# Swapping side chains on a nanobody against a MarR family regulator

The target was a MarR family DNA-binding transcriptional regulator from Betaproteobacteria.

Target sequence: MKHDTASTAPPHTGKPSTPASTGTELDMEVLRQFRIIFKSVRKHFQEVEDRLGISGSLLWALSEISVRPGISVSELAKTMSIHQSTASNILSKLVGLGLVSKTRNGKDNRITGLFISGQGQVKLGLAPAPVRGLLPEALGKLPYATLRDLHKNLNVLLAMFESADLKDKDTPLAEI

Starting nanobody (numbered sequentially, like the target, with no antibody scheme): EVQLVESGGGLVQAGGSLRLSCVASGINIGLADMAWYRQPPGNERDWVATIIKVGTGYADSVKGRFTVSRDNAKNTLYLQMNSLEPEDTATYYCWDEKNNIWGQGTLVTVSS

Predicted starting complex, target first:
């Protein structure tokens, strides 16, 4: 439905008139909501890095590997909703830091399973909640109808971006 | 450059205690994420204990017997090992996570 974007009400005799409410007021309120979301998410990731010396994306991956010992890189990427190349980079960092080990899957020699190390377990156990990050945790708690409506409305908003890069959907939030 | 030097190993009777030291240079040990590992004869290195800014953690086999700590003024990491068992016999290494640097190790032998 088209918003009424103009107020043409003539001045009242001696009384100040309240301007008609337009989408302008609501768009500023929505902008403030986004600002709060972005700042809160960034602050949480900063706390993770300050306390643990690793990024929020590494922490989330570490948590998923802990819950599903032997998970593959492709399964990790799907669970985290990120591109497989990004999951491989995260894994390389985790292995290089000694937080995760790779071993052969007992069922299929071509599939490498991922396992959390003792060092990784300590970091995960001392991590500030939520381990997945503020936004993934919050989205997972939304009522289905609310999440569906949010998804629809965000698609409409993204369509207003003339140059939105769809591959950004696979970028980890901790890296924005 | 980062260097780690372990000391304090030796021969001890079962039930005894030892304190290992790891003197660091090139890092501030109070800010570093550090661990102790051990390598039993003929085996791979096993994780023993971790200390980070906000806490510590231990392998199940050493919980309640070993304590990791640090003295920031001496830039030194410690491992207090109590109630030692023959299966604790190993070369013990300290490790700096960020730089992936190991010390040269100190041998602990626990006799029956």

However plausible they look, all the structures and binding effects here were computed, not measured.

## 1. p.Gly55Asp

The first design put aspartate in place of the binder's Gly55, a CDR2 residue that only grazed target Leu126. In predicted binding, the swap made the nanobody far inferior to the starting sequence, which remained the working design. No reliable bound arrangement emerged. The loop may have needed glycine's backbone freedom, or lacked room for a side chain.

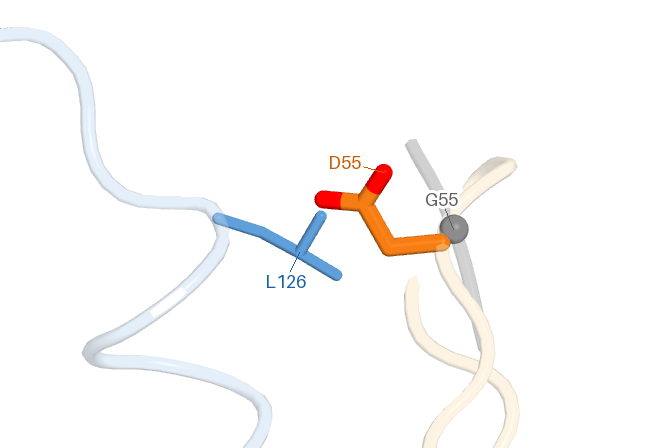
The p.Gly55Asp variant laid onto the earlier pose near target Leu126, with the old residue gray, the new one orange and the target blue. Here and below, any dashes link polar atoms that lie close in one sampled model; the text counts only contacts that most of the models share.

## 2. p.Asp33Tyr

In CDR1, the binder's Asp33 formed a salt bridge with target Lys123. Swapping it for tyrosine improved predicted affinity, and this became the working design.

Tyr33 hydrogen-bonded to the backbone of target Glu49 and Asp50 and lay against target Leu52 and Gly53. Its ring and hydroxyl probably suited this helix end and adjoining loop better than a lone charge did.

Other contacts shifted too. Target Gln119 gained a hydrogen bond from binder Tyr37 and packing from Trp47, while losing packing from Thr50 and Trp95. Binder Ile52 traded target Lys123 for target Leu52.

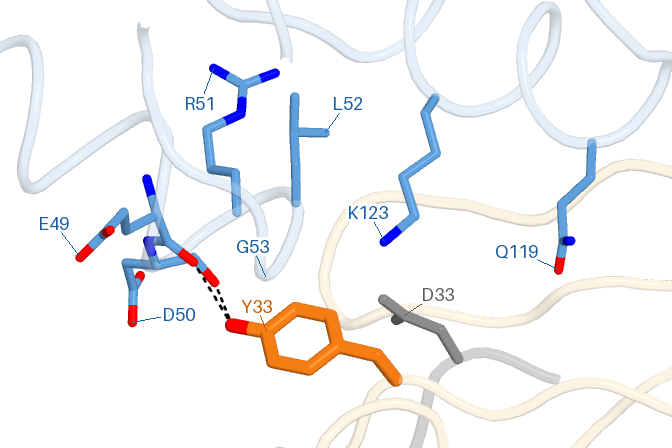
The p.Asp33Tyr swap with target Glu49 through Gly53, Gln119 and Lys123.

## 3. p.Trp95Ile

The binder's Trp95, in CDR3, rested against target Leu97. Changing it to isoleucine seemed to diminish modelled affinity sharply, so tryptophan stayed. The variant could not be placed on the target with confidence. Isoleucine is also hydrophobic, but it probably could not match the reach and broad face of the indole ring.

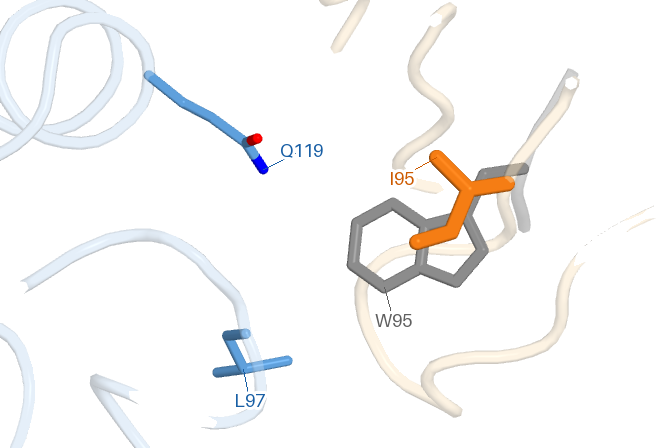
The p.Trp95Ile swap with target Leu97 and Gln119.

## 4. p.Thr50Arg

Arginine next replaced the binder's Thr50, a CDR2 residue that hydrogen-bonded to target Gln119 and touched Val122. The swap was predicted to render the binder much less sticky and was dropped. Its binding geometry was uncertain, but a long, charged side chain plausibly crowded a spot where compact threonine had fitted.

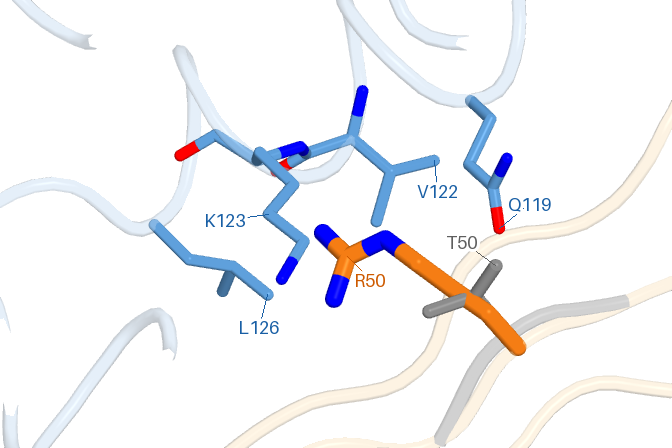
The p.Thr50Arg variant laid onto the earlier pose, with target Gln119, Val122, Lys123 and Leu126.

## 5. p.Ile52Ser

The binder's Ile52, also in CDR2, nestled against target Leu52 and Leu126. With serine there, the complex was expected to form far less readily, and the working design stood. No dependable new contacts could be assigned. A small polar residue probably gave up the hydrophobic packing that the two leucines offered.

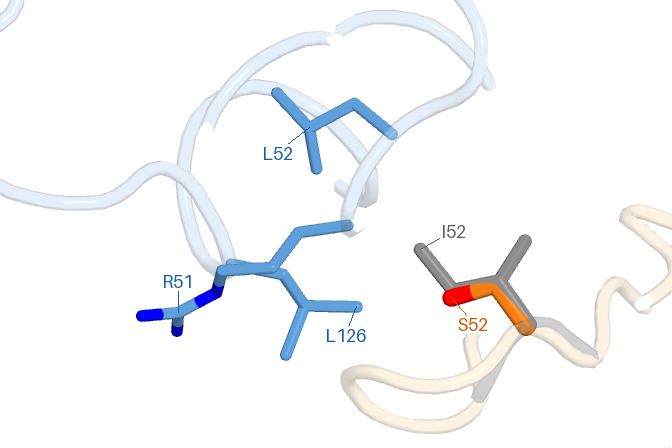
The p.Ile52Ser variant overlaid on the earlier pose, with target Arg51, Leu52 and Leu126.

## 6. p.Ala35His

This design introduced histidine at the binder's Ala35, a CDR1 residue that scarcely reached target Gln119. Computed affinity increased relative to the working design, and His35 was carried forward alongside Tyr33.

The histidine packed against Gln119, while binder Thr50 lost its hydrogen bond to that same residue. The ring likely filled space that alanine had left empty, which may have outweighed the lost bond.

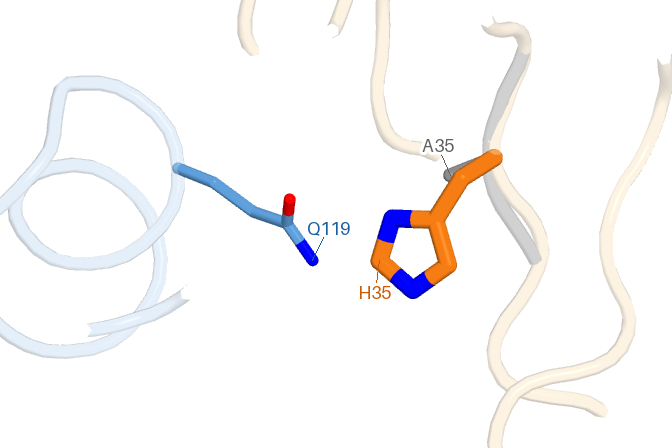
The p.Ala35His swap beside target Gln119.

## 7. p.Tyr33Asp

The binder's Tyr33 gripped the backbone of target Glu49 and Asp50 and covered Leu52 and Gly53. Returning it to aspartate, now with His35 present, left predicted binding far inferior to that of the working design. Tyr33 was kept.

The variant had no convincing bound position, so there was no evidence that the original salt bridge returned. His35 apparently could not make up for losing the tyrosine, and its benefit may have depended on the contacts that Tyr33 had rearranged.

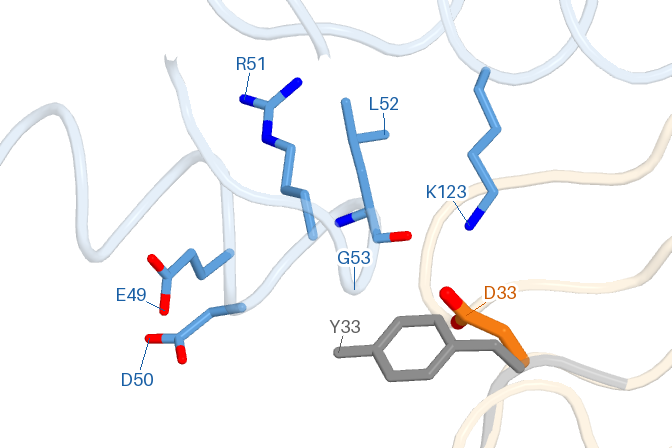
The p.Tyr33Asp variant laid onto the earlier pose, with target Glu49 through Gly53 and Lys123.

## 8. p.His35Leu

Leucine was then tried in place of the binder's His35, which leaned on target Gln119. Predicted affinity declined steeply, and histidine remained. How this variant would sit on the target was unclear. Added bulk alone did not seem to explain histidine's advantage over alanine: a flat, polar ring may suit a glutamine amide better than a branched hydrocarbon does.

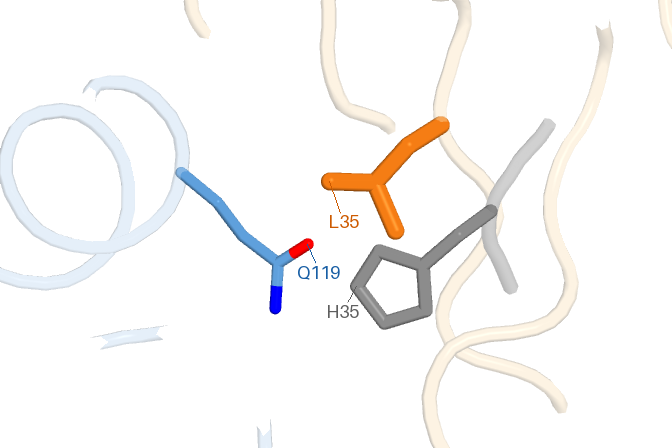
The p.His35Leu swap beside target Gln119.

## 9. p.Tyr58Phe

The binder's Tyr58, in CDR2, made only glancing contact with target Val122. Swapping it for phenylalanine seemed to leave computed affinity about intact, and the working design retained tyrosine. Phe58 brushed Val122 just as lightly, suggesting that the missing hydroxyl had contributed little at this edge of the interface.

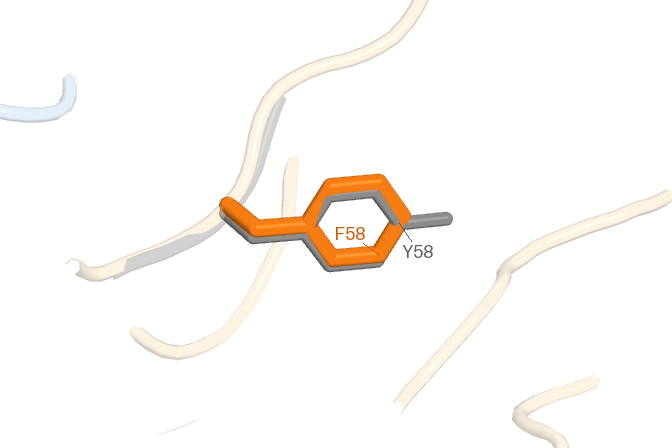
The p.Tyr58Phe swap, with no target residue close enough to be drawn.

## 10. p.Gly55Arg

This design gave arginine to the binder's Gly55, at the fringe of target Leu126. The modelled binder became much less sticky, so the swap was discarded. No trustworthy complex emerged. Since both charges had now fared badly here, side-chain bulk or backbone shape looked a likelier cause than the sign of the charge.

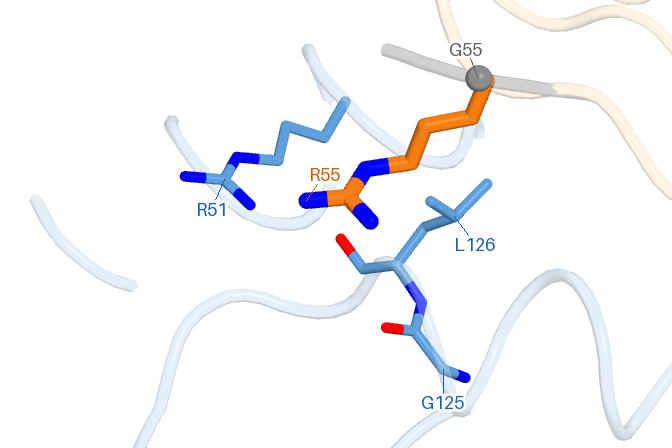
The p.Gly55Arg variant overlaid on the earlier pose, with target Arg51, Gly125 and Leu126.

## 11. p.Gly57Ala

Another CDR2 glycine of the binder, Gly57, lay just within reach of target Val122. With alanine in its place, the complex was predicted to form far less readily, and glycine stayed. The variant's placement was uncertain, and the faint original contact did not explain so large a loss. Even a methyl group may have crowded the site or disturbed the backbone.

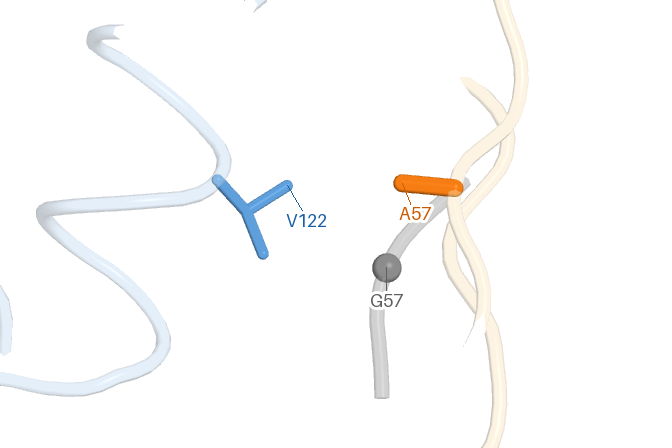
The p.Gly57Ala swap near target Val122.

## 12. p.Ile52Phe

Phenylalanine replaced the binder's Ile52, which sat against target Leu52 and Leu126. Expected affinity decreased greatly relative to the working design, which kept isoleucine. There was no credible bound structure to inspect. Hydrophobicity was apparently not enough, perhaps because the larger, rigid ring could not fit against both leucines.

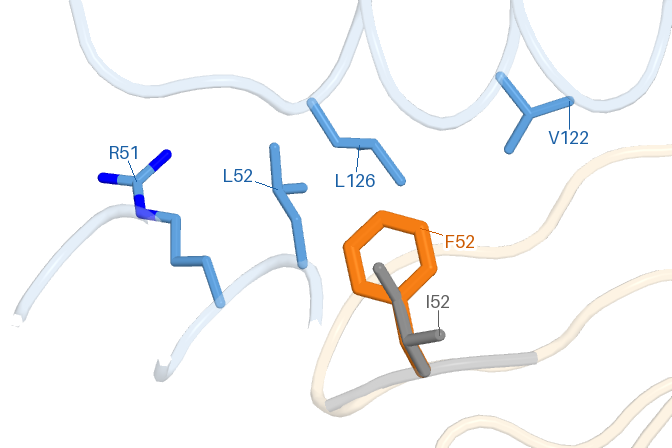
The p.Ile52Phe variant laid onto the earlier pose, with target Arg51, Leu52, Val122 and Leu126.

## 13. p.Ile52Thr

The binder's Ile52, still touching the same two target leucines, was next changed to threonine. In modelled binding this was far inferior to the working design, and it was set aside.

The variant found no well-defined position on the target. Threonine branches near the backbone as isoleucine does, but is shorter and polar. Taken with serine and phenylalanine, it suggested that this site needed both isoleucine's size and its oily surface.

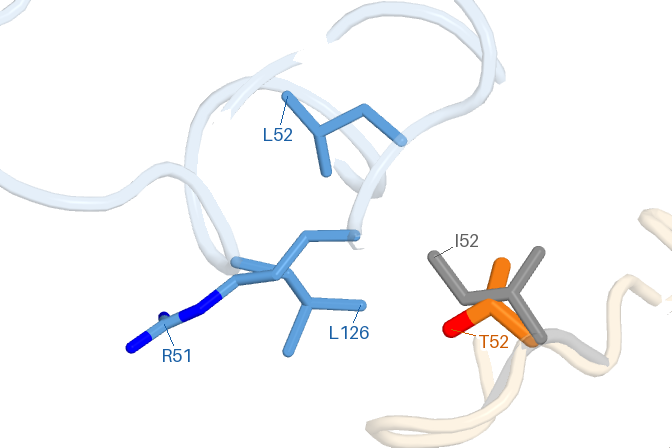
The p.Ile52Thr variant overlaid on the earlier pose, with target Arg51, Leu52 and Leu126.

## 14. p.Gly55Ser

Serine took the place of the binder's Gly55, which skimmed target Leu126. Computed affinity showed a large decline, and the working design was unchanged. The bound arrangement was again unresolved. A small neutral residue had now failed alongside two charged ones, hinting that CDR2 relied on a turn or tight space that only glycine handled comfortably.

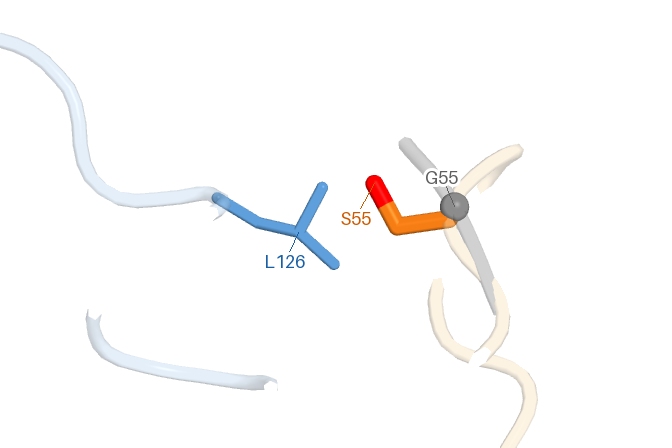
The p.Gly55Ser variant laid onto the earlier pose near target Leu126.

## 15. p.Glu97Arg

In CDR3, the binder's Glu97 pressed against target Leu97 and formed a salt bridge with target Lys123. Swapping it for arginine appeared to diminish predicted affinity severely, so glutamate was retained. The new contacts could not be established. Reversing the charge would have removed the salt bridge and probably introduced repulsion from the lysine.

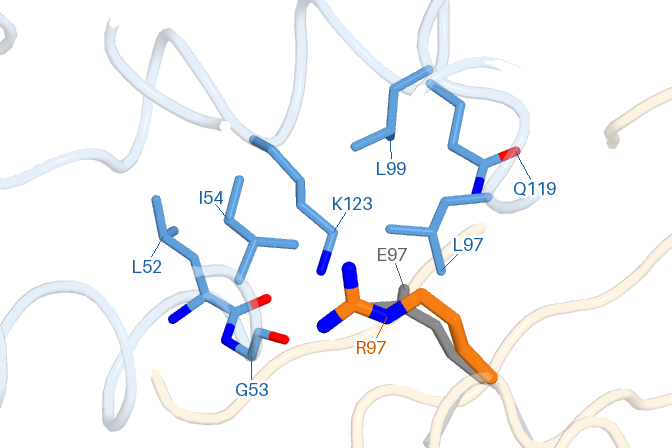
The p.Glu97Arg variant overlaid on the earlier pose, with target residues including Leu97, Gln119 and Lys123.

## 16. p.Lys53Val

Valine replaced the binder's Lys53, a CDR2 residue in marginal contact with target Asp50. Modelled affinity decreased sharply relative to the working design, and the swap was not adopted.

Val53 made no persistent contact with the target, but losing so light a touch hardly explained the drop. Lysine may have supplied longer-range attraction to Asp50, or branched valine may have distorted the loop.

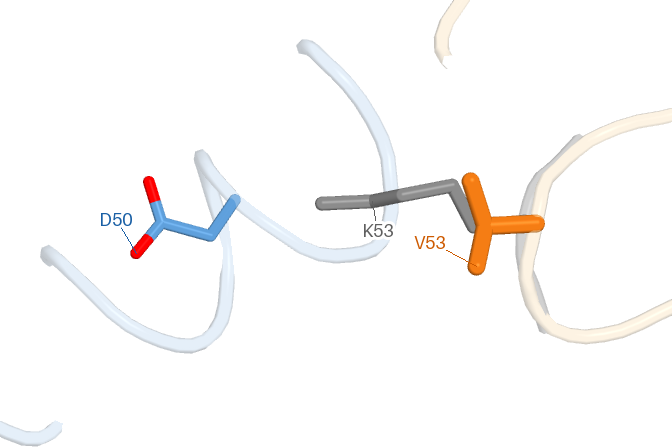
The p.Lys53Val swap near target Asp50.

## The resulting nanobody

The best design overall was design 6, carrying p.Asp33Tyr and p.Ala35His. It was predicted to bind far better than the starting nanobody, with moderate confidence in the modelled interface.

Final sequence: EVQLVESGGGLVQAGGSLRLSCVASGINIGLAYMHWYRQPPGNERDWVATIIKVGTGYADSVKGRFTVSRDNAKNTLYLQMNSLEPEDTATYYCWDEKNNIWGQGTLVTVSS

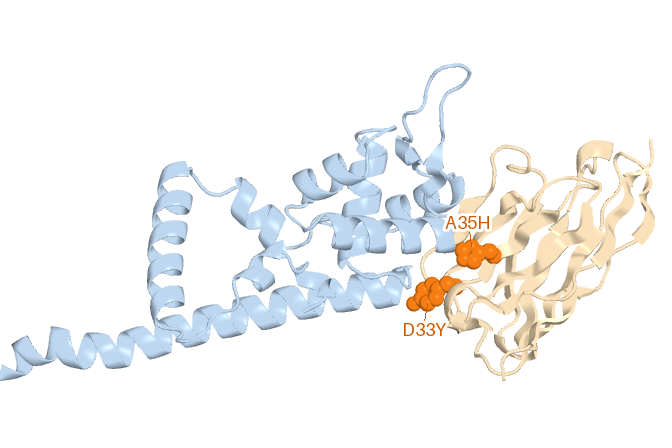
The whole final complex, with the target pale blue, the binder pale orange and the side chains that differ from the start as orange spheres.

## What this target wants from a binder

The predictions favored polar rings at two CDR1 positions: tyrosine at 33, to reach the backbone of target Glu49 and Asp50, and histidine at 35, to lie against target Gln119. The binder's framework supported them, with Tyr37 hydrogen-bonding to Gln119 and Trp47 covering target Gly118, Gln119 and Val122. Neither framework residue was varied, nor was binder Val54, which touched target Arg51 and Leu126.

Elsewhere on the binder, the predictions favored a compact threonine at 50 against target Val122 and a medium-sized hydrophobic isoleucine at 52 against target Leu52 and Leu126. In CDR3, they preferred a broad tryptophan at 95 against target Leu97 and a negative charge at 97 facing target Lys123.

They argued against arginine at binder position 50 or 97, leucine at 35, isoleucine at 95, and polar or bulky residues at 52. Light contact was also no guarantee that a position was free to change. Binder Tyr58 could lose its hydroxyl with little effect, but the predictions strongly favored leaving Lys53, Gly55 and Gly57 in place.